**A designed minibinder against a DUF2240 domain-containing protein, one candidate at a time**

The target was a DUF2240 domain-containing protein, and the binder was an 85-residue minibinder.

Target sequence: MDDLRRAIALLFRRKGREELDEKEFVLSASMDLRWFPPREAQRLLQIALEAKLLESRDGSIRPTFDVASVDVPRTFTPGPEILQVPTEAQHDVFRGLVDAIVAATKADRRTVVAGINGIQERMDIELEVAALLAARKAGVDVAPFLGRVKARLGIP

Starting binder sequence: SLRTLADLLAILAHQAVKLLASGAPNEREQFAARIEAAADVIGAMLRFPGGEETVREVLSKLTGPHGQRVKRALERAMERERRKQ

This is the structural model for those sequences.
Amino acid sequence: MDDLRRAIALLFRRKGREELDEKEFVLSASMDLRWFPPREAQRLLQIALEAKLLESRDGSIRPTFDVASVDVPRTFTPGPEILQVPTEAQHDVFRGLVDAIVAATKADRRTVVAGINGIQERMDIELEVAALLAARKAGVDVAPFLGRVKARLGIP
Amino acid sequence: SLRTLADLLAILAHQAVKLLASGAPNEREQFAARIEAAADVIGAMLRFPGGEETVREVLSKLTGPHGQRVKRALERAMERERRKQ
Repeated sequence: MDDLRRAIALLFRRKGREELDEKEFVLSASMDLRWFPPREAQRLLQIALEAKLLESRDGSIRPTFDVASVDVPRTFTPGPEILQVPTEAQHDVFRGLVDAIVAATKADRRTVVAGINGIQERMDIELEVAALLAARKAGVDVAPFLGRVKARLGIP
Repeated sequence: SLRTLADLLAILAHQAVKLLASGAPNEREQFAARIEAAADVIGAMLRFPGGEETVREVLSKLTGPHGQRVKRALERAMERERRKQ
């Protein structure tokens, strides 16, 4: 998290801008700063959006935090380890689905989680997808969650 | 809604393709389970006007040899679900 925040802060400070479009972000990380090839720079953008360190509005991307206040060492260069998919971002969908199932069924939260884990074990699928299946079975409207899951999985 | 179900079907199909690409040791049972979940969604979609057309649209996006295996499995599942209606 700290190195991801530092990379974002450095990129925006070097560009001297408060907003970039997605193409500008990718080119900055890949061609200007030469941190990563374009495909990996695209992954950096996606990870930062999912971690809520960037927000997108009408194709414009801006940091969600005060860029100027971040301490970035003079020799800092992001390594490939910052491209790991954030586990916490994946679990935001899971927590929301568990809450919705509990609200809809009045079942004990531990029982709901155990049911989701059972689906995951049986099918060997992503936890959030197992939660989607459990929620649908419980009668929950899963529409609010599907866009986020599709985006995270790279499904158009 | 039909759009909600189409999105869910796309997610389940993607997971089935991912399983086949992974080469997991017990993939046959896990694949069957994923196809069964997708078949349930397909069955729900077929109750809507244009449901079959929407299913075929989702399946048309599956590419490669693993994508074609999933597509064939889901087309057979759709035929089974249609007979239940």

Every structure and every effect described here was computed by a structure prediction model, not measured, and may not reflect real binding.

1. The first candidate carried the substitution L12G in helix 1 of the binder. The predicted outcome of L12G was a complex with the target destabilized by a large margin. In the starting design, L12 sat against the target's L133. Glycine left no steady contact there, and nearby I11 lost its contact with the target's V149, although L8 picked up one with R136. The likely reason is that glycine has no side chain to fill a greasy spot. The starting design remained the best design so far.

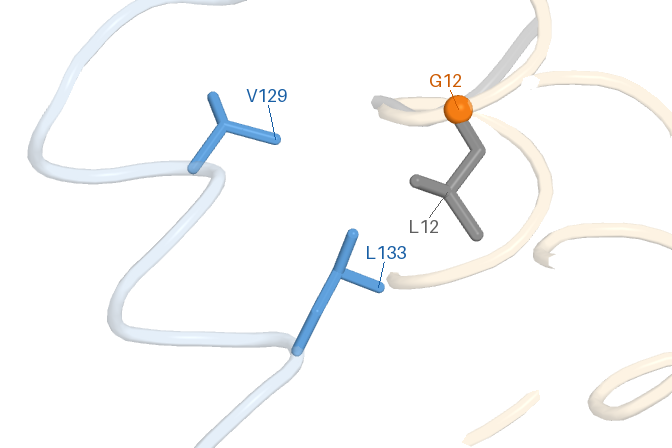
Close-up of L12G, with the old side chain in gray, the new one in orange and the target's residues, V129 and L133, in blue. Here and below, any dashes link polar atoms that lie close in one sampled model; the text counts only contacts that most of the models share.

2. Next came A10R, also in helix 1. With the starting design as the baseline, A10R was predicted to raise affinity for the target. The contacts said little about why. A10 had only grazed the target's I155, and R10 did hardly more, brushing I155 and its neighbor P156. Arginine is much longer than alanine and carries a positive charge, but the model showed no charged partner for it, so the gain stayed largely unexplained. A10R was carried forward.

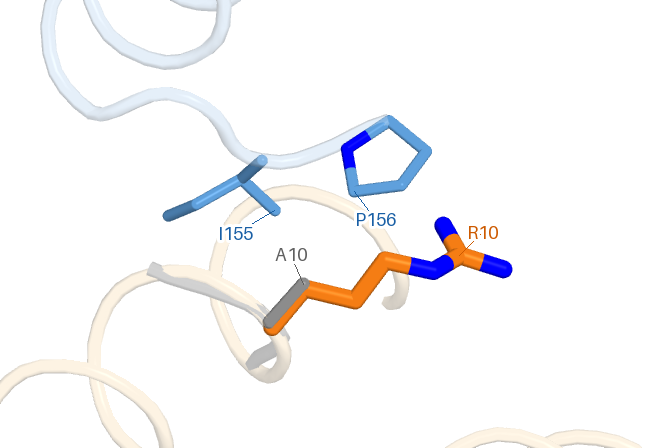
Close-up of A10R beside the target's I155 and P156.

3. The third candidate combined Q30H in helix 2 with M78E in helix 4. Once Q30H/M78E was made, the interaction with the target was predicted to be strengthened. Q30 had rested on the target's M123 and D124. H30 kept both contacts, and its side chain added a hydrogen bond to the backbone of R122. Residue 78 had no steady contact with the target before or after. The new hydrogen bond is a plausible source of the gain, but the two substitutions were not separated, so neither can claim it. Both were kept.

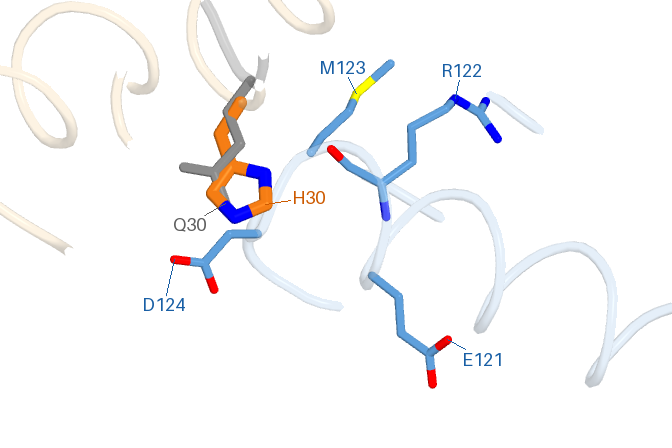
Close-up of Q30H with the target's E121, R122, M123 and D124.

4. The fourth candidate was Q15Y/A33D, one change in helix 1 and one in helix 2. Relative to the best design so far, Q15Y/A33D was predicted to make the binder a far poorer binder of the target. Q15 had lain against the target's I125 and V129, and A33 against M123. Afterwards the model could not place either new side chain with confidence. One possible reason is that the charged aspartate was a poor neighbor for the greasy M123, but the pair does not show which change did the harm. Neither was kept.

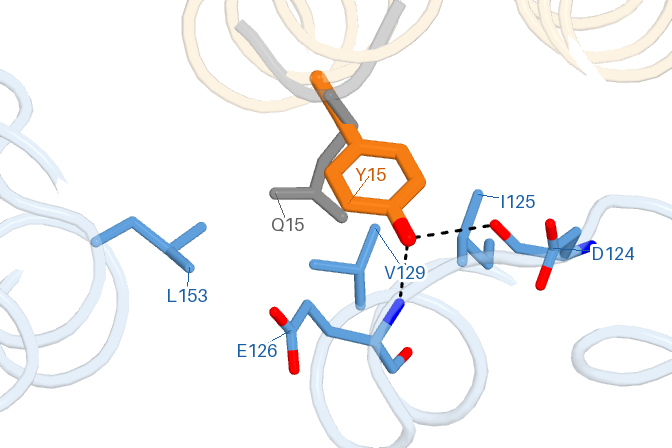
Close-up of Q15Y with the target's D124, I125, E126, V129 and L153.

5. The fifth candidate returned to position 12 with L12F. The predicted outcome of L12F was a strongly destabilized complex with the target. Leucine's contact with the target's L133 gave way to a phenylalanine whose placement the model was unsure of. Both residues are greasy, so a loss of hydrophobic character cannot be the explanation. More likely the larger aromatic ring did not suit the space that leucine filled. L12 stayed.

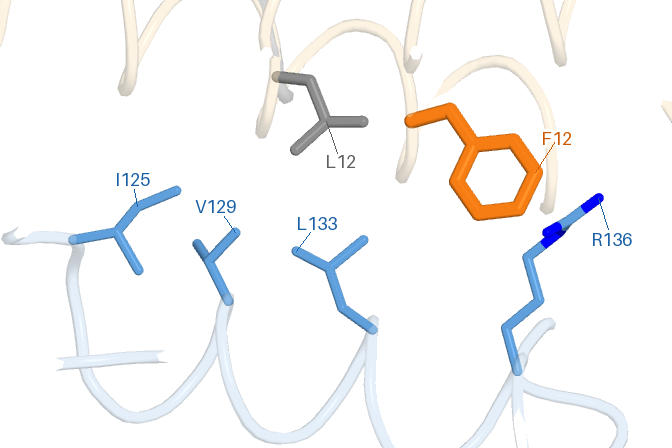
Close-up of L12F, laid onto the earlier design's pose, with the target's I125, V129, L133 and R136.

6. The sixth candidate was D7K/D40A, which touched two charged positions, one in helix 1 and one in helix 2. With the best design so far as the baseline, D7K/D40A was predicted to lower affinity for the target by a wide margin. D7 had formed a salt bridge with the target's K150, and D40 had formed one with R136. Neither replacement settled into a trustworthy position. The pair put a positive charge where K150 was waiting and removed the negative charge near R136, which probably cost attraction at both ends. How the cost was divided remains unknown. Both aspartates stayed.

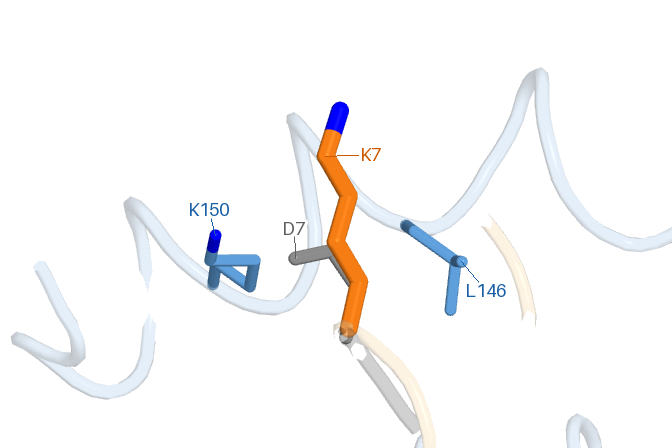
Close-up of D7K with the target's L146 and K150.

7. The seventh candidate was A24N/A37W. Once A24N/A37W was made, the interaction with the target was predicted to be severely undermined. A24 lay in a loop with no steady contact to the target, whereas A37, in helix 2, nestled against the target's M123 and L133. After the change, neither side chain had a dependable position. Tryptophan is far bulkier than alanine, and crowding at position 37 is a reasonable suspicion, though the pair does not prove it. The best design so far was unchanged.

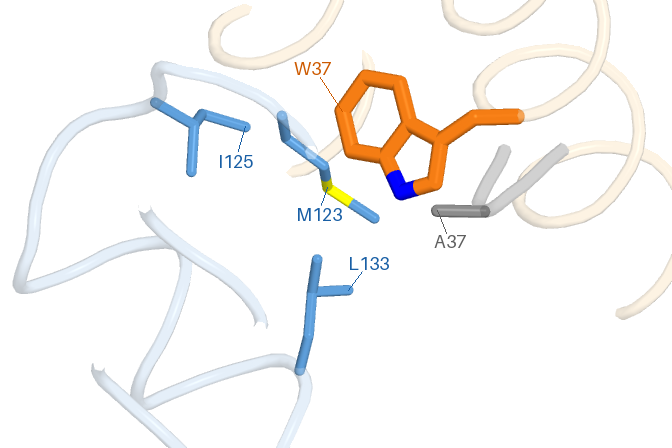
Close-up of A37W, laid onto the earlier design's pose, with the target's M123, I125 and L133.

8. The eighth candidate was H30L/A44K, both in helix 2. Relative to the best design so far, H30L/A44K was predicted to make the binder a much poorer binder of the target. L30 lost the hydrogen bond to the backbone of R122 along with the contacts to M123 and D124. A44 had only skimmed the target's R136, and K44 found no steady contact. Elsewhere, A37 let go of L133, while H14 gained a hydrogen bond to the backbone of L153. Leucine's side chain cannot hydrogen-bond, which may explain part of the loss. The two effects were not separated, and H30 and A44 stayed.

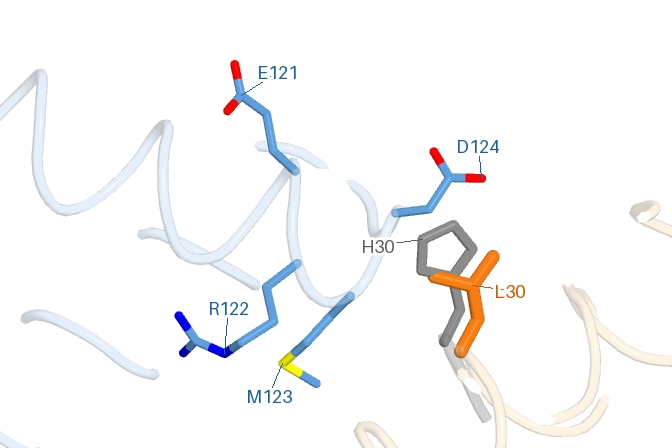
Close-up of H30L with the target's E121, R122, M123 and D124.

9. The ninth candidate was L12P/A24I. The predicted outcome of L12P/A24I was a heavily destabilized complex with the target. L12 again started out against the target's L133, and A24 again touched nothing steadily. Neither P12 nor I24 was placed with confidence. Proline tends to disrupt a helix, and position 12 lies within one, so it is the likelier culprit, but this candidate alone cannot settle the matter. Neither change was adopted.

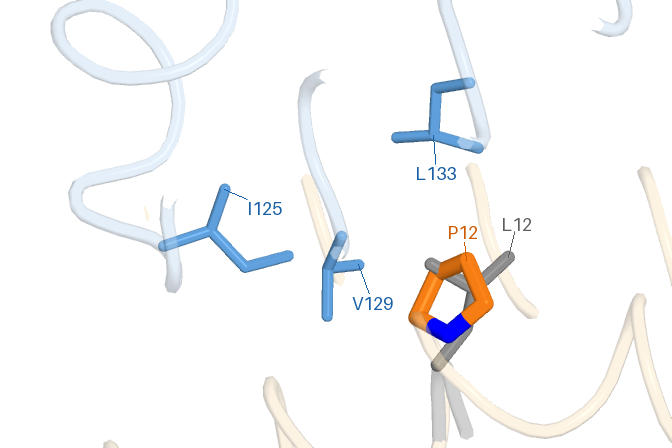
Close-up of L12P, laid onto the earlier design's pose, with the target's I125, V129 and L133.

10. The tenth candidate was A33L/A37F, on the face of helix 2 that met the target. With the best design so far as the baseline, A33L/A37F was predicted to lower affinity for the target markedly. F37 still touched M123 and L133, as alanine had. L33 moved its contact from M123 to R122. Meanwhile L8 lost its contact with L132, and H30 lost its hydrogen bond to the backbone of R122. Perhaps the added bulk shifted the helix and disturbed those neighbors. Which of the two changes mattered more was left open, and both alanines stayed.

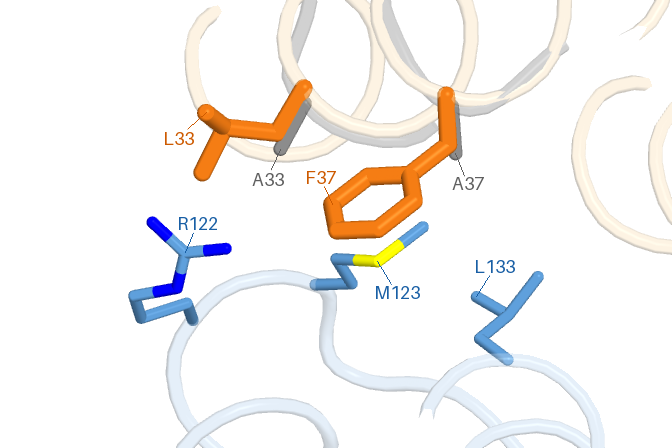
Close-up of A37F and A33L with the target's R122, M123 and L133.

11. The eleventh candidate was I11S/K18N, both in helix 1. Once I11S/K18N was made, the interaction with the target was predicted to be badly undermined. I11 had been surrounded by the target's V129, V149, K150 and I155, and K18 had formed a salt bridge with E126. The model placed neither S11 nor N18 reliably. Serine is small and polar, a weak substitute for isoleucine among greasy neighbors, but the loss of lysine's charge may have counted too. Both original residues were retained.

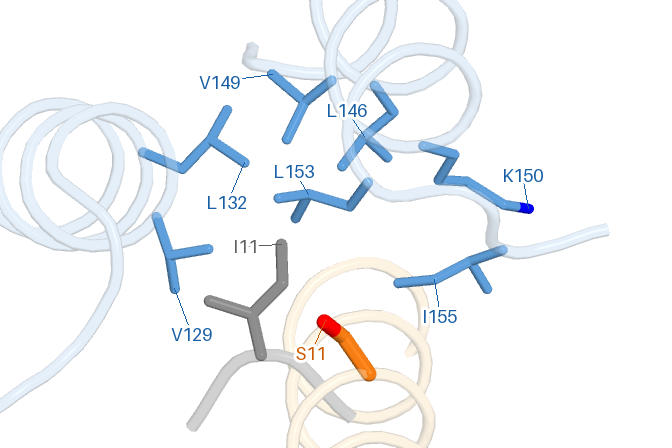
Close-up of I11S with the target's V129, L132, L146, V149, K150, L153 and I155.

12. The twelfth candidate tested position 18 alone, with K18D. Relative to the best design so far, K18D was predicted to make the binder a far poorer binder of the target. K18 had paired with the target's E126, and D18 had no confident placement. Here the inference is simple: a negative charge near another negative charge should repel rather than attract. K18 stayed.

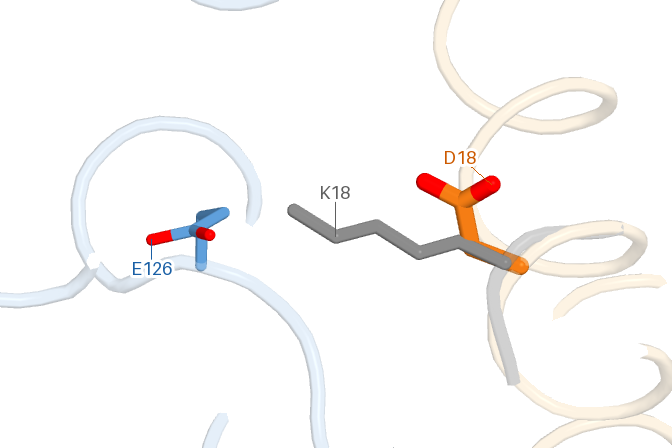
Close-up of K18D with the target's E126.

13. The thirteenth candidate was H14N in helix 1. The predicted outcome of H14N was a complex with the target left essentially unchanged. H14 had rested on the target's I155, and N14 did the same. The model also dropped the hydrogen bond from H30 to the backbone of R122, yet the overall prediction hardly moved. The preserved contact with I155 fits that result. H14N was not carried forward from this candidate.

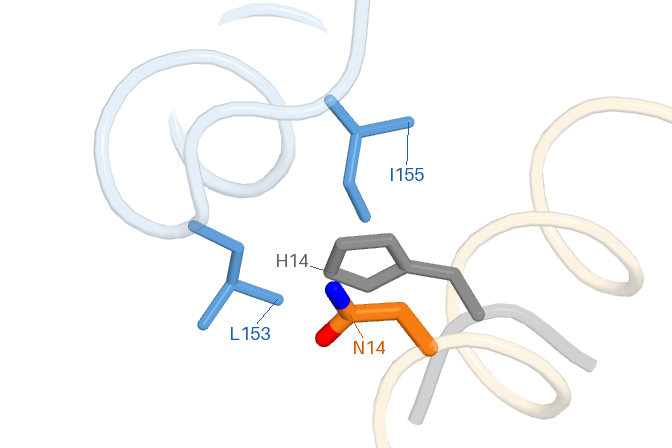
Close-up of H14N with the target's L153 and I155.

14. The fourteenth candidate was H14N/R34I, one change in helix 1 and one in helix 2. With the best design so far as the baseline, H14N/R34I was predicted to raise affinity for the target. N14 kept its contact with I155. R34 had hydrogen-bonded to the backbone of M123 and D124 while lying against M123 and I125; I34 gave up the hydrogen bonds but kept both side-chain contacts. R10 now rested on I155 and L19 on D124, while A37 lost L133. Since H14N alone had made little difference, the gain seems to depend on R34I, perhaps because isoleucine suits the greasy M123 and I125. Both substitutions were carried forward.

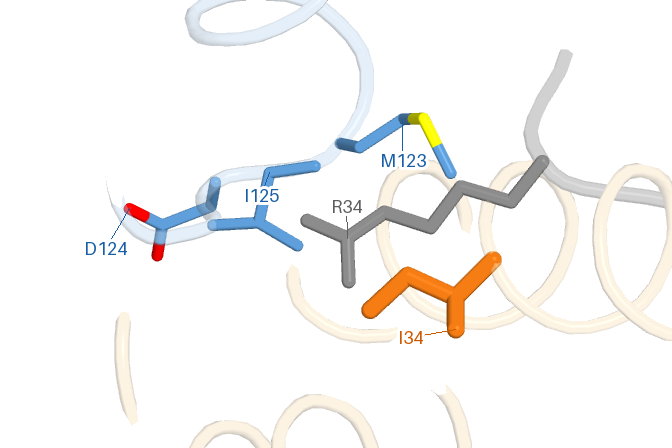
Close-up of R34I with the target's M123, D124 and I125.

15. The fifteenth candidate was A33Y in helix 2. Once A33Y was made, the interaction with the target was predicted to be preserved much as before. A33 had touched the target's M123; Y33 touched M123 and R122 as well. The extra contact brought no clear predicted benefit, and the contacts do not say why. A33 stayed.

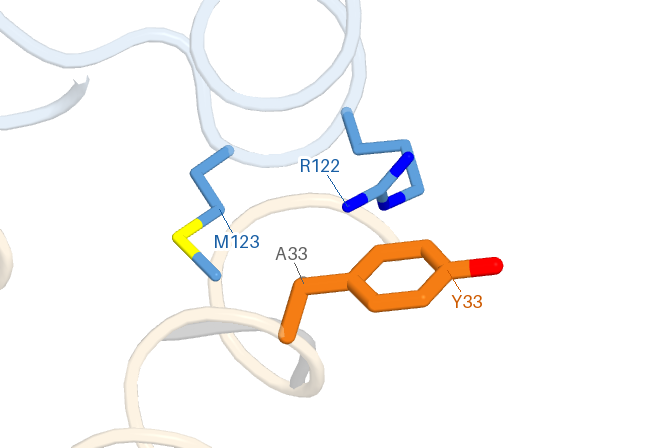
Close-up of A33Y with the target's R122 and M123.

The best design overall was therefore the one from the fourteenth candidate, carrying A10R, H14N, Q30H, R34I and M78E. It was predicted to bind far better than the starting design.

Final binder sequence: SLRTLADLLRILANQAVKLLASGAPNEREHFAAIIEAAADVIGAMLRFPGGEETVREVLSKLTGPHGQRVKRALERAEERERRKQ

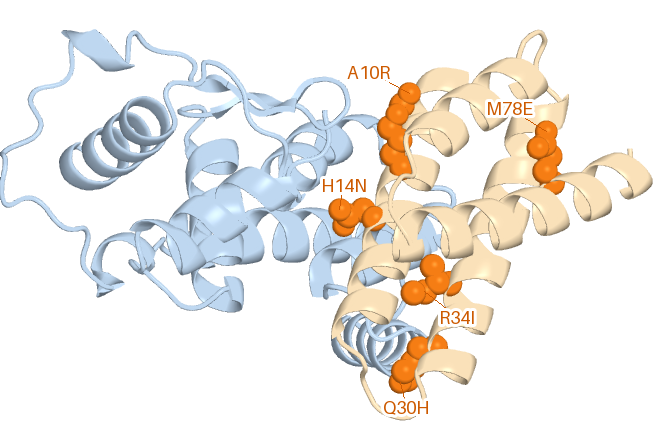
The whole final complex, with the target in pale blue, the binder in pale orange and the side chains that differ from the start shown as orange spheres.

What did this target seem to want? The predictions favored a greasy helix 1 at its center. L12 met L133, and glycine and phenylalanine each failed there alone, as did proline alongside another change, so leucine's size and shape both appeared to matter. I11 sat among V129, V149, K150 and I155, where a greasy side chain looked right, although serine was tested only together with K18N.

Charge needed to be matched. The predictions favored a negative residue at position 7 facing K150 and another at position 40 facing R136, though these were tested only as a pair. At position 18, near E126, aspartate was clearly disfavored. Lysine was the safer choice, even though its salt bridge was not among the final design's contacts.

Along helix 2, histidine at position 30 could hydrogen-bond to the backbone of R122, and isoleucine at position 34 suited M123 and I125. Position 37 appeared to prefer a small residue, since both larger aromatics came with large predicted losses, each alongside another change. Position 33 tolerated tyrosine, so bulk alone was not ruled out there. Position 14 accepted histidine or asparagine, and arginine at position 10 was favored for reasons the contacts only partly showed. The things to avoid, then, were a reshaped L12, a reversed charge at position 18 and, more tentatively, bulk at position 37.